# Design review: a minibinder against an AlpA family regulator

The target was an AlpA family transcriptional regulator from Pseudomonadota, and the sequence used may represent one domain of it. Its binding site was mostly helical, combining nonpolar side chains with a group of basic residues, a short loop, and scattered polar and acidic groups.

Target sequence: MTEQIMTIKEVAGYLKVHERTVYRLAAKGELPAFKVANTWRFRLQDIDHWISQQTGTLASADAGQTDRGGES

Starting minibinder, 93 residues: SLAKELDDLVVALMVIQHNLEEGKLSEKEARRTIRRVVRRIRRLRRKIGGGRYELERAIDVFTDIIDNPYVSKEDRRWARRERRRVKRKLAAQ

In silico complex, binder last:
Amino acid sequence: MTEQIMTIKEVAGYLKVHERTVYRLAAKGELPAFKVANTWRFRLQDIDHWISQQTGTLASADAGQTDRGGES
Amino acid sequence: SLAKELDDLVVALMVIQHNLEEGKLSEKEARRTIRRVVRRIRRLRRKIGGGRYELERAIDVFTDIIDNPYVSKEDRRWARRERRRVKRKLAAQ
Repeated sequence: MTEQIMTIKEVAGYLKVHERTVYRLAAKGELPAFKVANTWRFRLQDIDHWISQQTGTLASADAGQTDRGGES
Repeated sequence: SLAKELDDLVVALMVIQHNLEEGKLSEKEARRTIRRVVRRIRRLRRKIGGGRYELERAIDVFTDIIDNPYVSKEDRRWARRERRRVKRKLAAQ
């Protein structure tokens, strides 16, 4: 049973964004995070789940152009 | 809000890149979708205010675009120019 807990720096590397972006999303409650001794921590499985939820949102946002191809 | 819209678009870039590197998207699909996302960021750029926090947020957004290896050269060049403009404006404050 391996549950990986990540720091802001590790999440930034995992998601390929700068640390400040991770911090901002966590502070706003948009990225699943918790605090240990007043320091942000992240569960890898929560991050992966969150990514899956955002993928569904992207699909909805991408559906804005069904041009003439939507013949159903 | 503008701040929420920008955060959603940055999240979109993160998710597309992550899914591509995990093998869940083709490179062609990822690059096309990223181009659409950056296009929307470019439209929103005009609404970014001149306050210090707003300018610092803009720098973060442009940096995320610049460092994304799947962003087109044209969009990356645009983001570098805009980041330089914002950095100069911030330094003048």

All structures were computed, and every effect on binding is an estimate that no experiment has checked.

In the starting model, the binder used helices 1 and 3. On helix 1, Val11, Met14 and Val15 covered a surface that included target Leu15, Val17, Trp50 and Leu58, while binder Asp7 formed salt bridges with target Arg24 and Lys28. On helix 3, Glu56 and Asp60 paired with target arginines, and binder Asp64 hydrogen-bonded to target Thr21 and the backbone of target His18.

Each variant was made from, and compared with, the current lead, meaning the best design up to that point. All substitutions were in the binder.

## p.Ile16Tyr

Replacing Ile16 with tyrosine gave a predicted gain. Both side chains rested against target Leu58 from helix 1, so the partner stayed the same. The broader aromatic ring may have covered that leucine more effectively. This variant became the current lead.

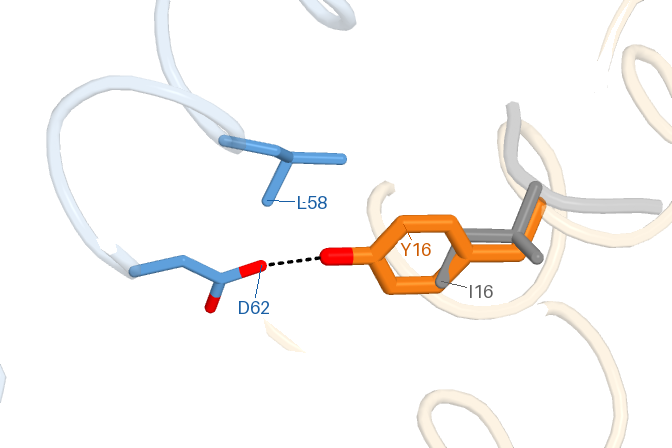
Close-up of p.Ile16Tyr, with the old side chain in gray, the new one in orange, and target Leu58 and Asp62 in blue. Here and below, any dashes link polar atoms that lie close in one sampled model; the text follows the consensus of the predictions, so the two can differ.

## p.Arg57Asn

Asparagine in place of Arg57 produced a predicted loss. The arginine, on helix 3, had been close to the like charges of target Arg24 and Lys28, so a neutral residue might have been expected to help. However, the variant could not be placed reliably on the target, and the contacts left the loss unexplained. The current lead was kept.

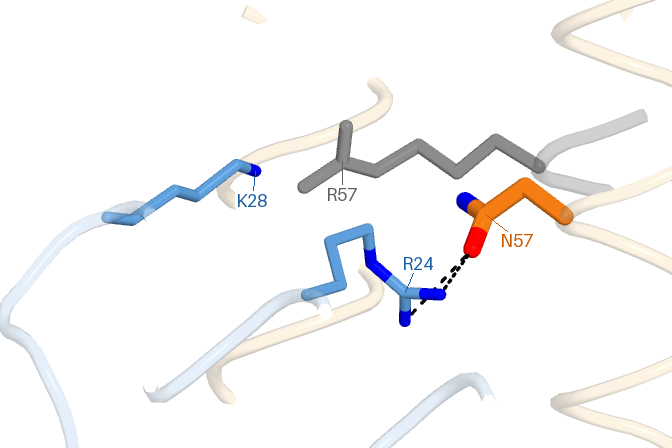
The p.Arg57Asn substitution is shown with target Arg24 and Lys28.

## p.Asp7Met/p.Arg36Tyr/p.Asp60Tyr

Methionine at position 7 with tyrosines at 36 and 60 brought a large predicted loss. All three original residues had formed salt bridges: binder Asp7 with target Arg24 and Lys28, binder Arg36 with target Asp62, and binder Asp60 with target Arg20 and Arg24. Uncharged replacements could not keep those pairings, and no dependable binding arrangement emerged. Losing one or more bridges plausibly contributed, but this variant could not show which mattered. It was set aside.

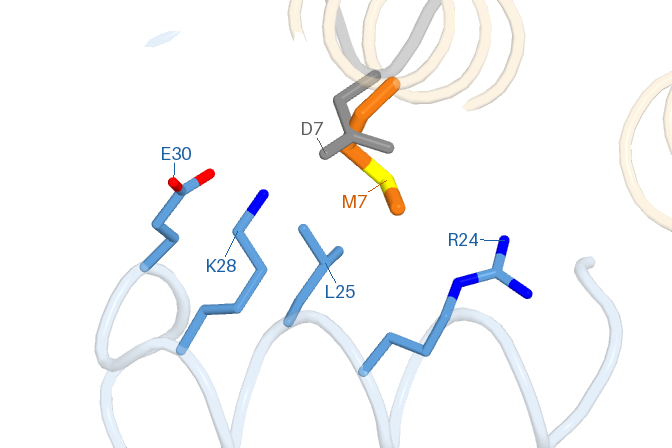
The p.Asp7Met substitution is shown with target Arg24, Leu25, Lys28 and Glu30.

## p.Tyr16Leu/p.Asn19Ser/p.Lys24Glu

Changing Tyr16 to leucine, Asn19 to serine and Lys24 to glutamate led to a large predicted loss. In the current lead, Tyr16 lay against target Leu58, binder Asn19 hydrogen-bonded to target Thr55, and Lys24, in a binder loop, had no consistent partner. The variant's position on the target was uncertain. Serine may have been too short for the hydrogen bond, and removing the ring may have undone the earlier gain, but the effects could not be separated. None of the three was kept.

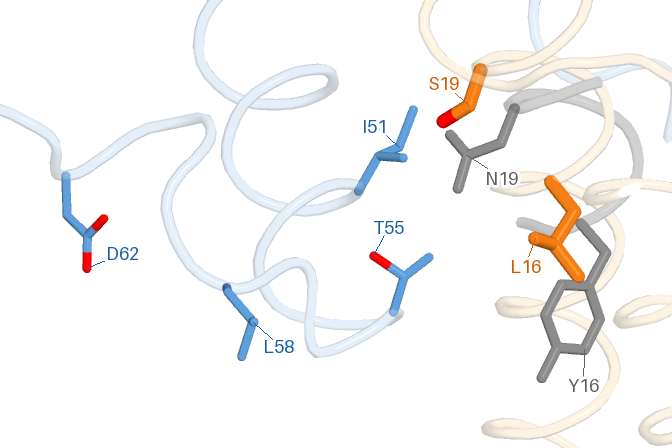
Close-up of p.Asn19Ser and p.Tyr16Leu with target Ile51, Thr55, Leu58 and Asp62.

## p.Arg36Tyr

On its own, tyrosine at position 36 resulted in a predicted loss. Arg36 had reached from binder helix 2 to form a salt bridge with target Asp62, and the tyrosine variant yielded no trustworthy complex. This suggested that the charge pair was useful, and Arg36 stayed. The loss was smaller than in the earlier triple variant containing this substitution, implying that the changes at position 7, position 60 or both had added to the damage.

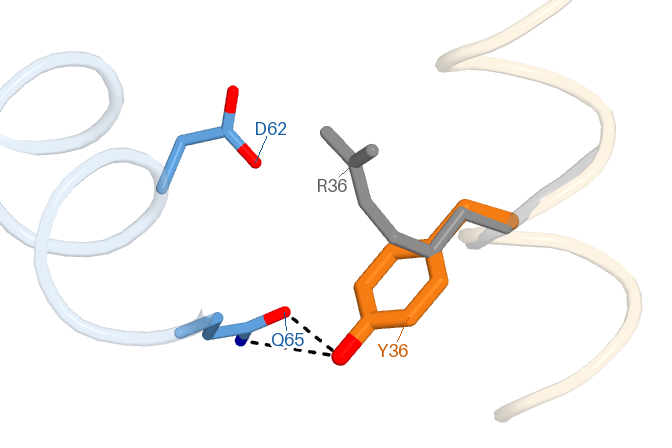
The p.Arg36Tyr substitution appears alongside target Asp62 and Gln65.

## p.Val15Lys/p.Gln17Asn/p.Asp60Ala

The variant with lysine at 15, asparagine at 17 and alanine at 60 showed a large predicted loss. Binder Val15 had nestled among target Gln54, Thr55 and Leu58, binder Gln17 had touched target Lys16, and binder Asp60 had paired with target Arg20 and Arg24. The new model was too uncertain to supply contacts. A long, charged lysine was plausibly a poor fit for the valine's place, although either of the other substitutions could have contributed. The current lead was unchanged.

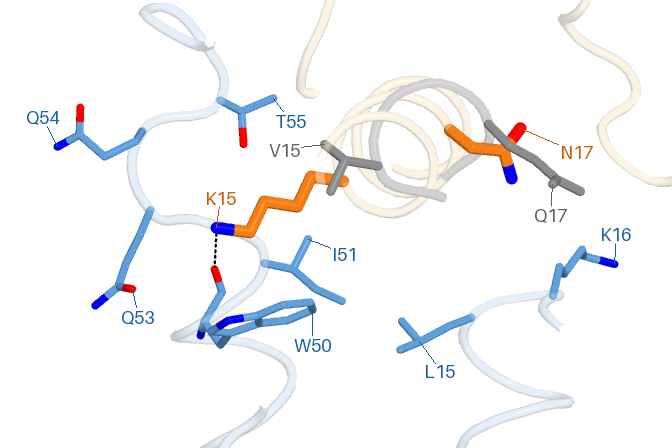
Close-up of p.Val15Lys and p.Gln17Asn with target residues including Leu15, Lys16, Trp50, Gln54 and Thr55.

## p.His18Ser/p.Arg40Leu/p.Asp64Ile

Introducing serine at 18, leucine at 40 and isoleucine at 64 caused a large predicted loss. Binder His18 had sat against target Tyr14 and Ile51, whereas binder Arg40 had no regular contact. Binder Asp64 had touched target Val17 and hydrogen-bonded to target Thr21 and the backbone of target His18. Serine offered less packing surface, and the isoleucine side chain could not hydrogen-bond, so both helices may have lost support. With no reliable complex, this remained an inference, and the variant was dropped.

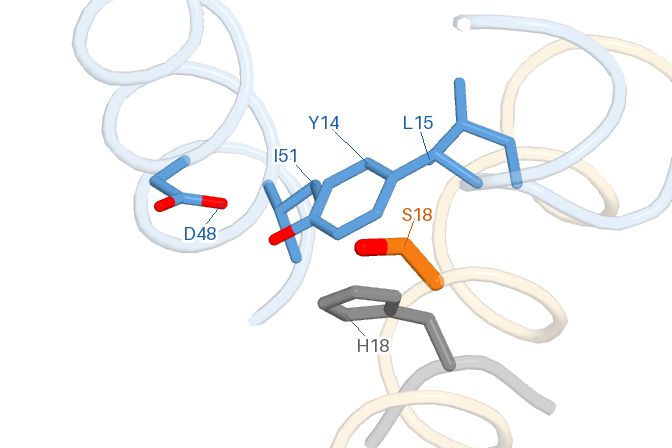
The p.His18Ser substitution is shown with target Tyr14, Leu15, Asp48 and Ile51, the variant having been laid onto the earlier design's pose.

## p.Met14Ile/p.Arg57Asn/p.Asn68Met

Combining isoleucine at 14, asparagine at 57 and methionine at 68 delivered a large predicted gain. Binder Ile14 kept the original methionine's contacts with target Leu15 and Val17 but did not reach target Trp50. Binder Asn57 lay against target Arg24 and hydrogen-bonded to it, where there had been a meeting of like charges. In the binder loop, Met68 grazed target Val17, whereas Asn68 had lacked a steady partner.

Because p.Arg57Asn alone had been a predicted loss, the gain depended on at least one of its companions. A more rigid, branched residue at 14 might have seated the binder so that Asn57 could contribute, but no single substitution could be credited. All three joined Tyr16 in the current lead.

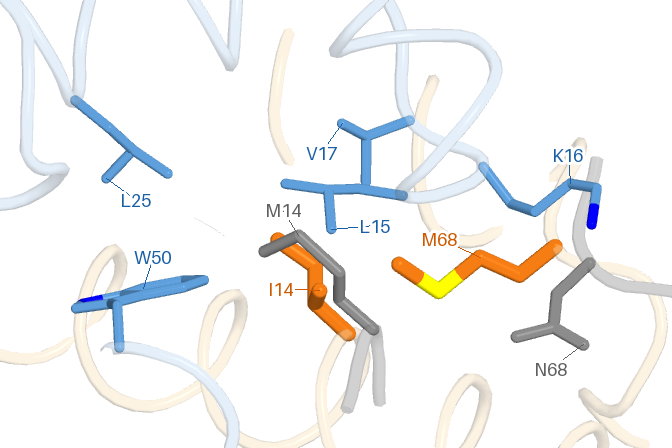
Close-up of p.Met14Ile and p.Asn68Met with target Leu15, Lys16, Val17, Leu25 and Trp50.

## p.Gln17Arg

Exchanging Gln17 for arginine registered as a predicted loss. The glutamine had made only light contact with target Leu15 and Lys16. Arginine pressed against that lysine, bringing two positive charges together, and the binder shifted. Binder Ile14 gained contact with target Trp50, but binder Val11 and Val15 lost target Leu25 and Thr55, respectively. Repulsion may have driven this rearrangement, and Gln17 was retained.

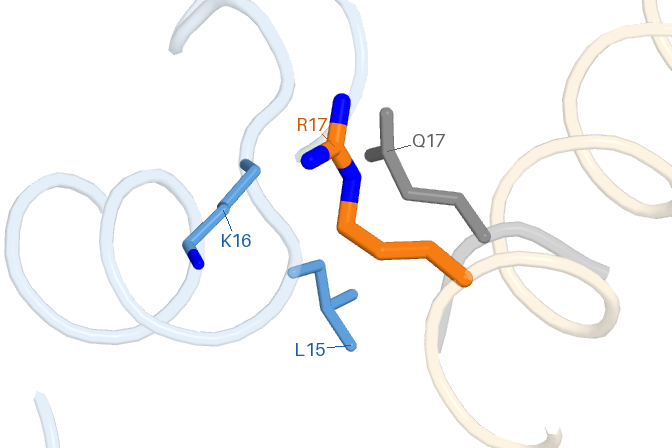
The p.Gln17Arg substitution is shown with target Leu15 and Lys16.

## p.Ala30Lys

With lysine replacing Ala30, the result was a predicted loss. Neither side chain at this helix 2 position made steady contact with the target. Elsewhere, binder Asp64 lost its packing against target Thr21, but the contacts offered no direct explanation. Alanine stayed.

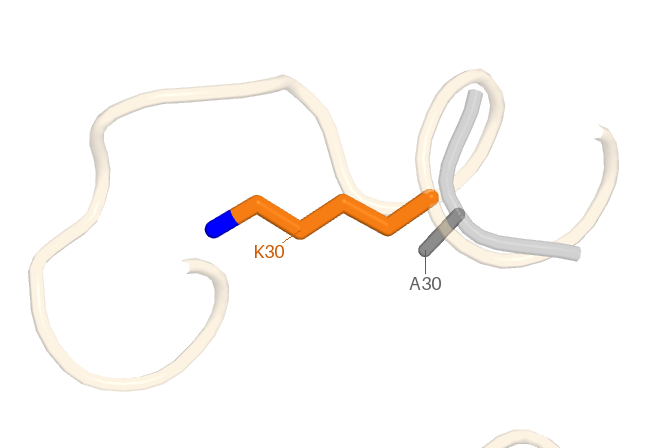
Close-up of p.Ala30Lys, with no target residue near enough to be drawn.

## p.Asp8His

Histidine in place of Asp8 left predicted binding essentially unchanged. The aspartate, on helix 1, had been near the like charge of target Glu30, which the histidine only brushed. Removing that apparent repulsion seemed to matter little, perhaps because water already screened the charges. The substitution was not carried forward.

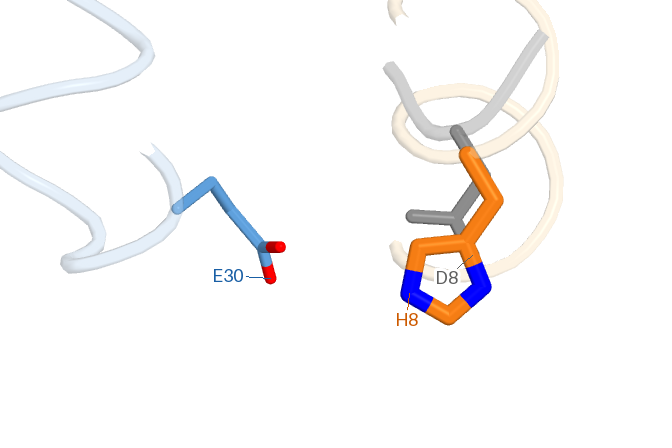
The p.Asp8His substitution appears with target Glu30.

## p.Val15Ala

Trimming Val15 to alanine gave a predicted loss. Valine had contacted target Gln54, Thr55 and Leu58, whereas alanine contacted target Ile51 and Gln54. Binder Tyr16 picked up target Thr55 but lost the hydrogen bond it made to target Asp62 in the current lead, and binder Ala12 parted from target Leu58. Valine's bulk probably helped position this stretch of helix 1, and it was kept.

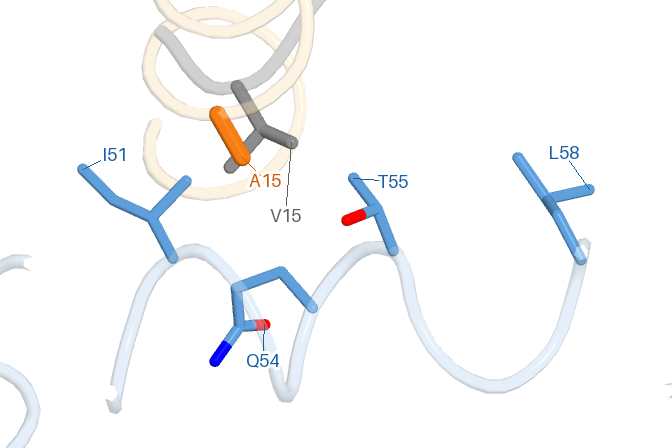
Close-up of p.Val15Ala with target Ile51, Gln54, Thr55 and Leu58.

## p.Thr63Pro

Proline at position 63 produced a large predicted loss. Binder Thr63 had rested on target His18, while proline found no lasting contact. The binder moved, and although its Ile14 reached target Trp50, its Val11, Ala12 and Tyr16 lost interactions with target Leu25, Leu58 and Asp62, respectively. Lacking a backbone amide hydrogen, proline likely distorted helix 3, with effects that extended to helix 1. The variant was rejected.

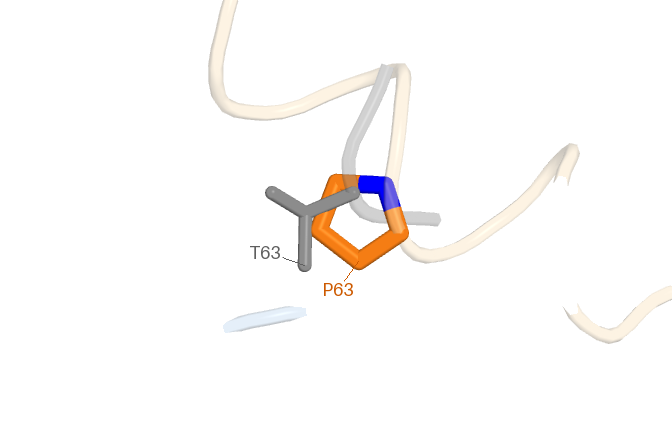
The p.Thr63Pro substitution is shown with the old binder laid onto the new pose and no target residue close enough to draw.

## p.Asp64Asn

Converting Asp64 to asparagine led to a large predicted loss. The aspartate had fitted against target Val17 and Thr21, hydrogen-bonding to that threonine and to the backbone of target His18. Asparagine made only glancing contact with target Lys16 and Val17. As the binder shifted, its Tyr53 met target Arg24, but its Ala12 and Tyr16 left target Leu58, and the hydrogen bond to target Asp62 disappeared.

The two side chains were almost the same size, so the result pointed to chemistry: this site appeared to need a charged carboxylate with two oxygens able to accept hydrogen bonds. That reading also fitted the loss in the variant containing p.Asp64Ile. Asp64 remained.

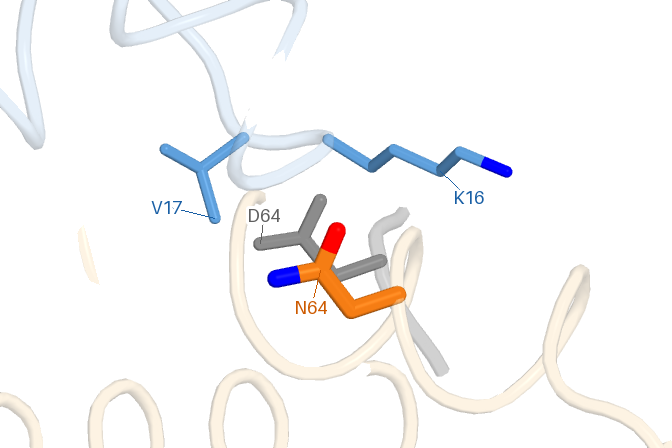
Close-up of p.Asp64Asn with target Lys16 and Val17, the old binder having been laid onto the new pose.

## p.Asp60Arg

Reversing the charge at position 60, from aspartate to arginine, yielded a predicted gain. The salt bridges to target Arg20 and Arg24 gave way to packing against target Arg24. Binder Asp67 traded its hydrogen bond with target His18 for a salt bridge with target Arg20, and binder Met68 and Pro69 settled against target Val17 and Lys16, respectively. Binder Asn57 lost its hydrogen bond to target Arg24.

Closer engagement of the end of helix 3 and the following loop may have outweighed the lost bridges. The result also cautioned against blaming the earlier combined losses simply on removal of Asp60. This variant became the current lead.

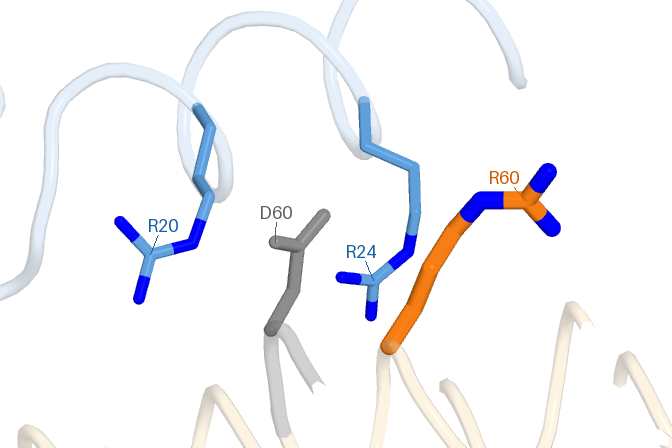
The p.Asp60Arg substitution is shown with target Arg20 and Arg24.

## p.Arg46Pro

Substituting proline for Arg46 brought a large predicted loss. The arginine, on helix 2, had no consistent target contact, and the variant had no dependable placement. Proline probably disturbed the helix and the fold that held the two binding helices together. The current lead was retained.

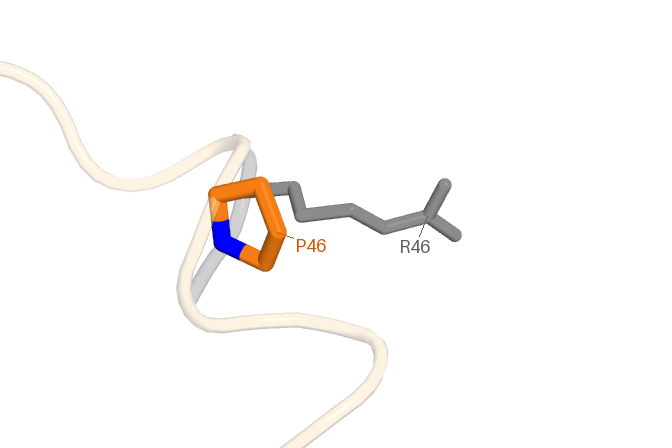
Close-up of p.Arg46Pro, with the variant laid onto the earlier design's pose and no target residue near enough to draw.

## The final design

The best design carried p.Met14Ile/p.Ile16Tyr/p.Arg57Asn/p.Asp60Arg/p.Asn68Met. It showed a large predicted gain over the starting binder, and its interface was modeled with confidence.

Final sequence: SLAKELDDLVVALIVYQHNLEEGKLSEKEARRTIRRVVRRIRRLRRKIGGGRYELENAIRVFTDIIDMPYVSKEDRRWARRERRRVKRKLAAQ

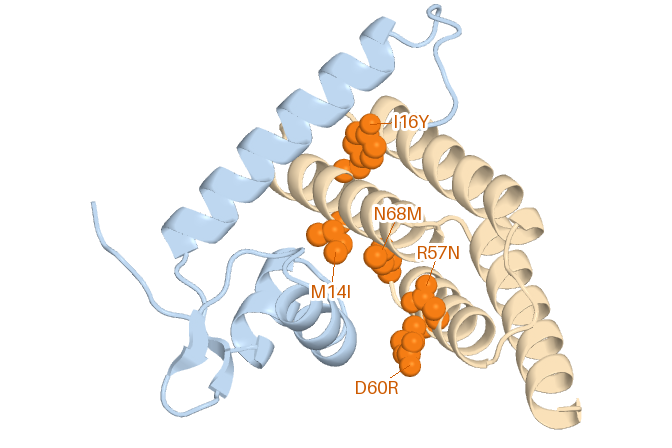
The whole final complex is shown with the target in pale blue, the binder in pale orange, and side chains that differ from the start as orange spheres.

## What the predictions favored

On helix 1, the predictions favored a compact nonpolar face: binder Val11 against target Leu25, Trp50 and Gln54, binder Ile14 against target Leu15 and Val17, and binder Val15 against target Gln54, Thr55 and Leu58. Single substitutions supported valine over alanine at 15, tyrosine over isoleucine at 16, and glutamine over arginine at 17, where the final side chain hydrogen-bonded to the backbone of target Leu15 and Lys16. Binder Asp7, His18 and Asn19 supplied salt bridges, packing and a hydrogen bond, respectively, but were changed only in combinations. On helix 2, arginine at 36 was favored opposite target Asp62.

On helix 3, the clearest preference was for aspartate at 64, which in the final model hydrogen-bonded to target Thr21 and formed a salt bridge with target Arg24. The basic patch did not call for an acid at every facing position. The favored arrangement put binder Asn57 at target Lys28, binder Arg60 against target Arg24 and binder Asp67 at target Arg20, while binder Met68 and Pro69 covered the target loop.

The predictions argued against neutralizing binder Asp64, shrinking binder Val15, adding positive charge at binder position 17 or 30, and placing proline within the helices, even at a position that did not touch the target.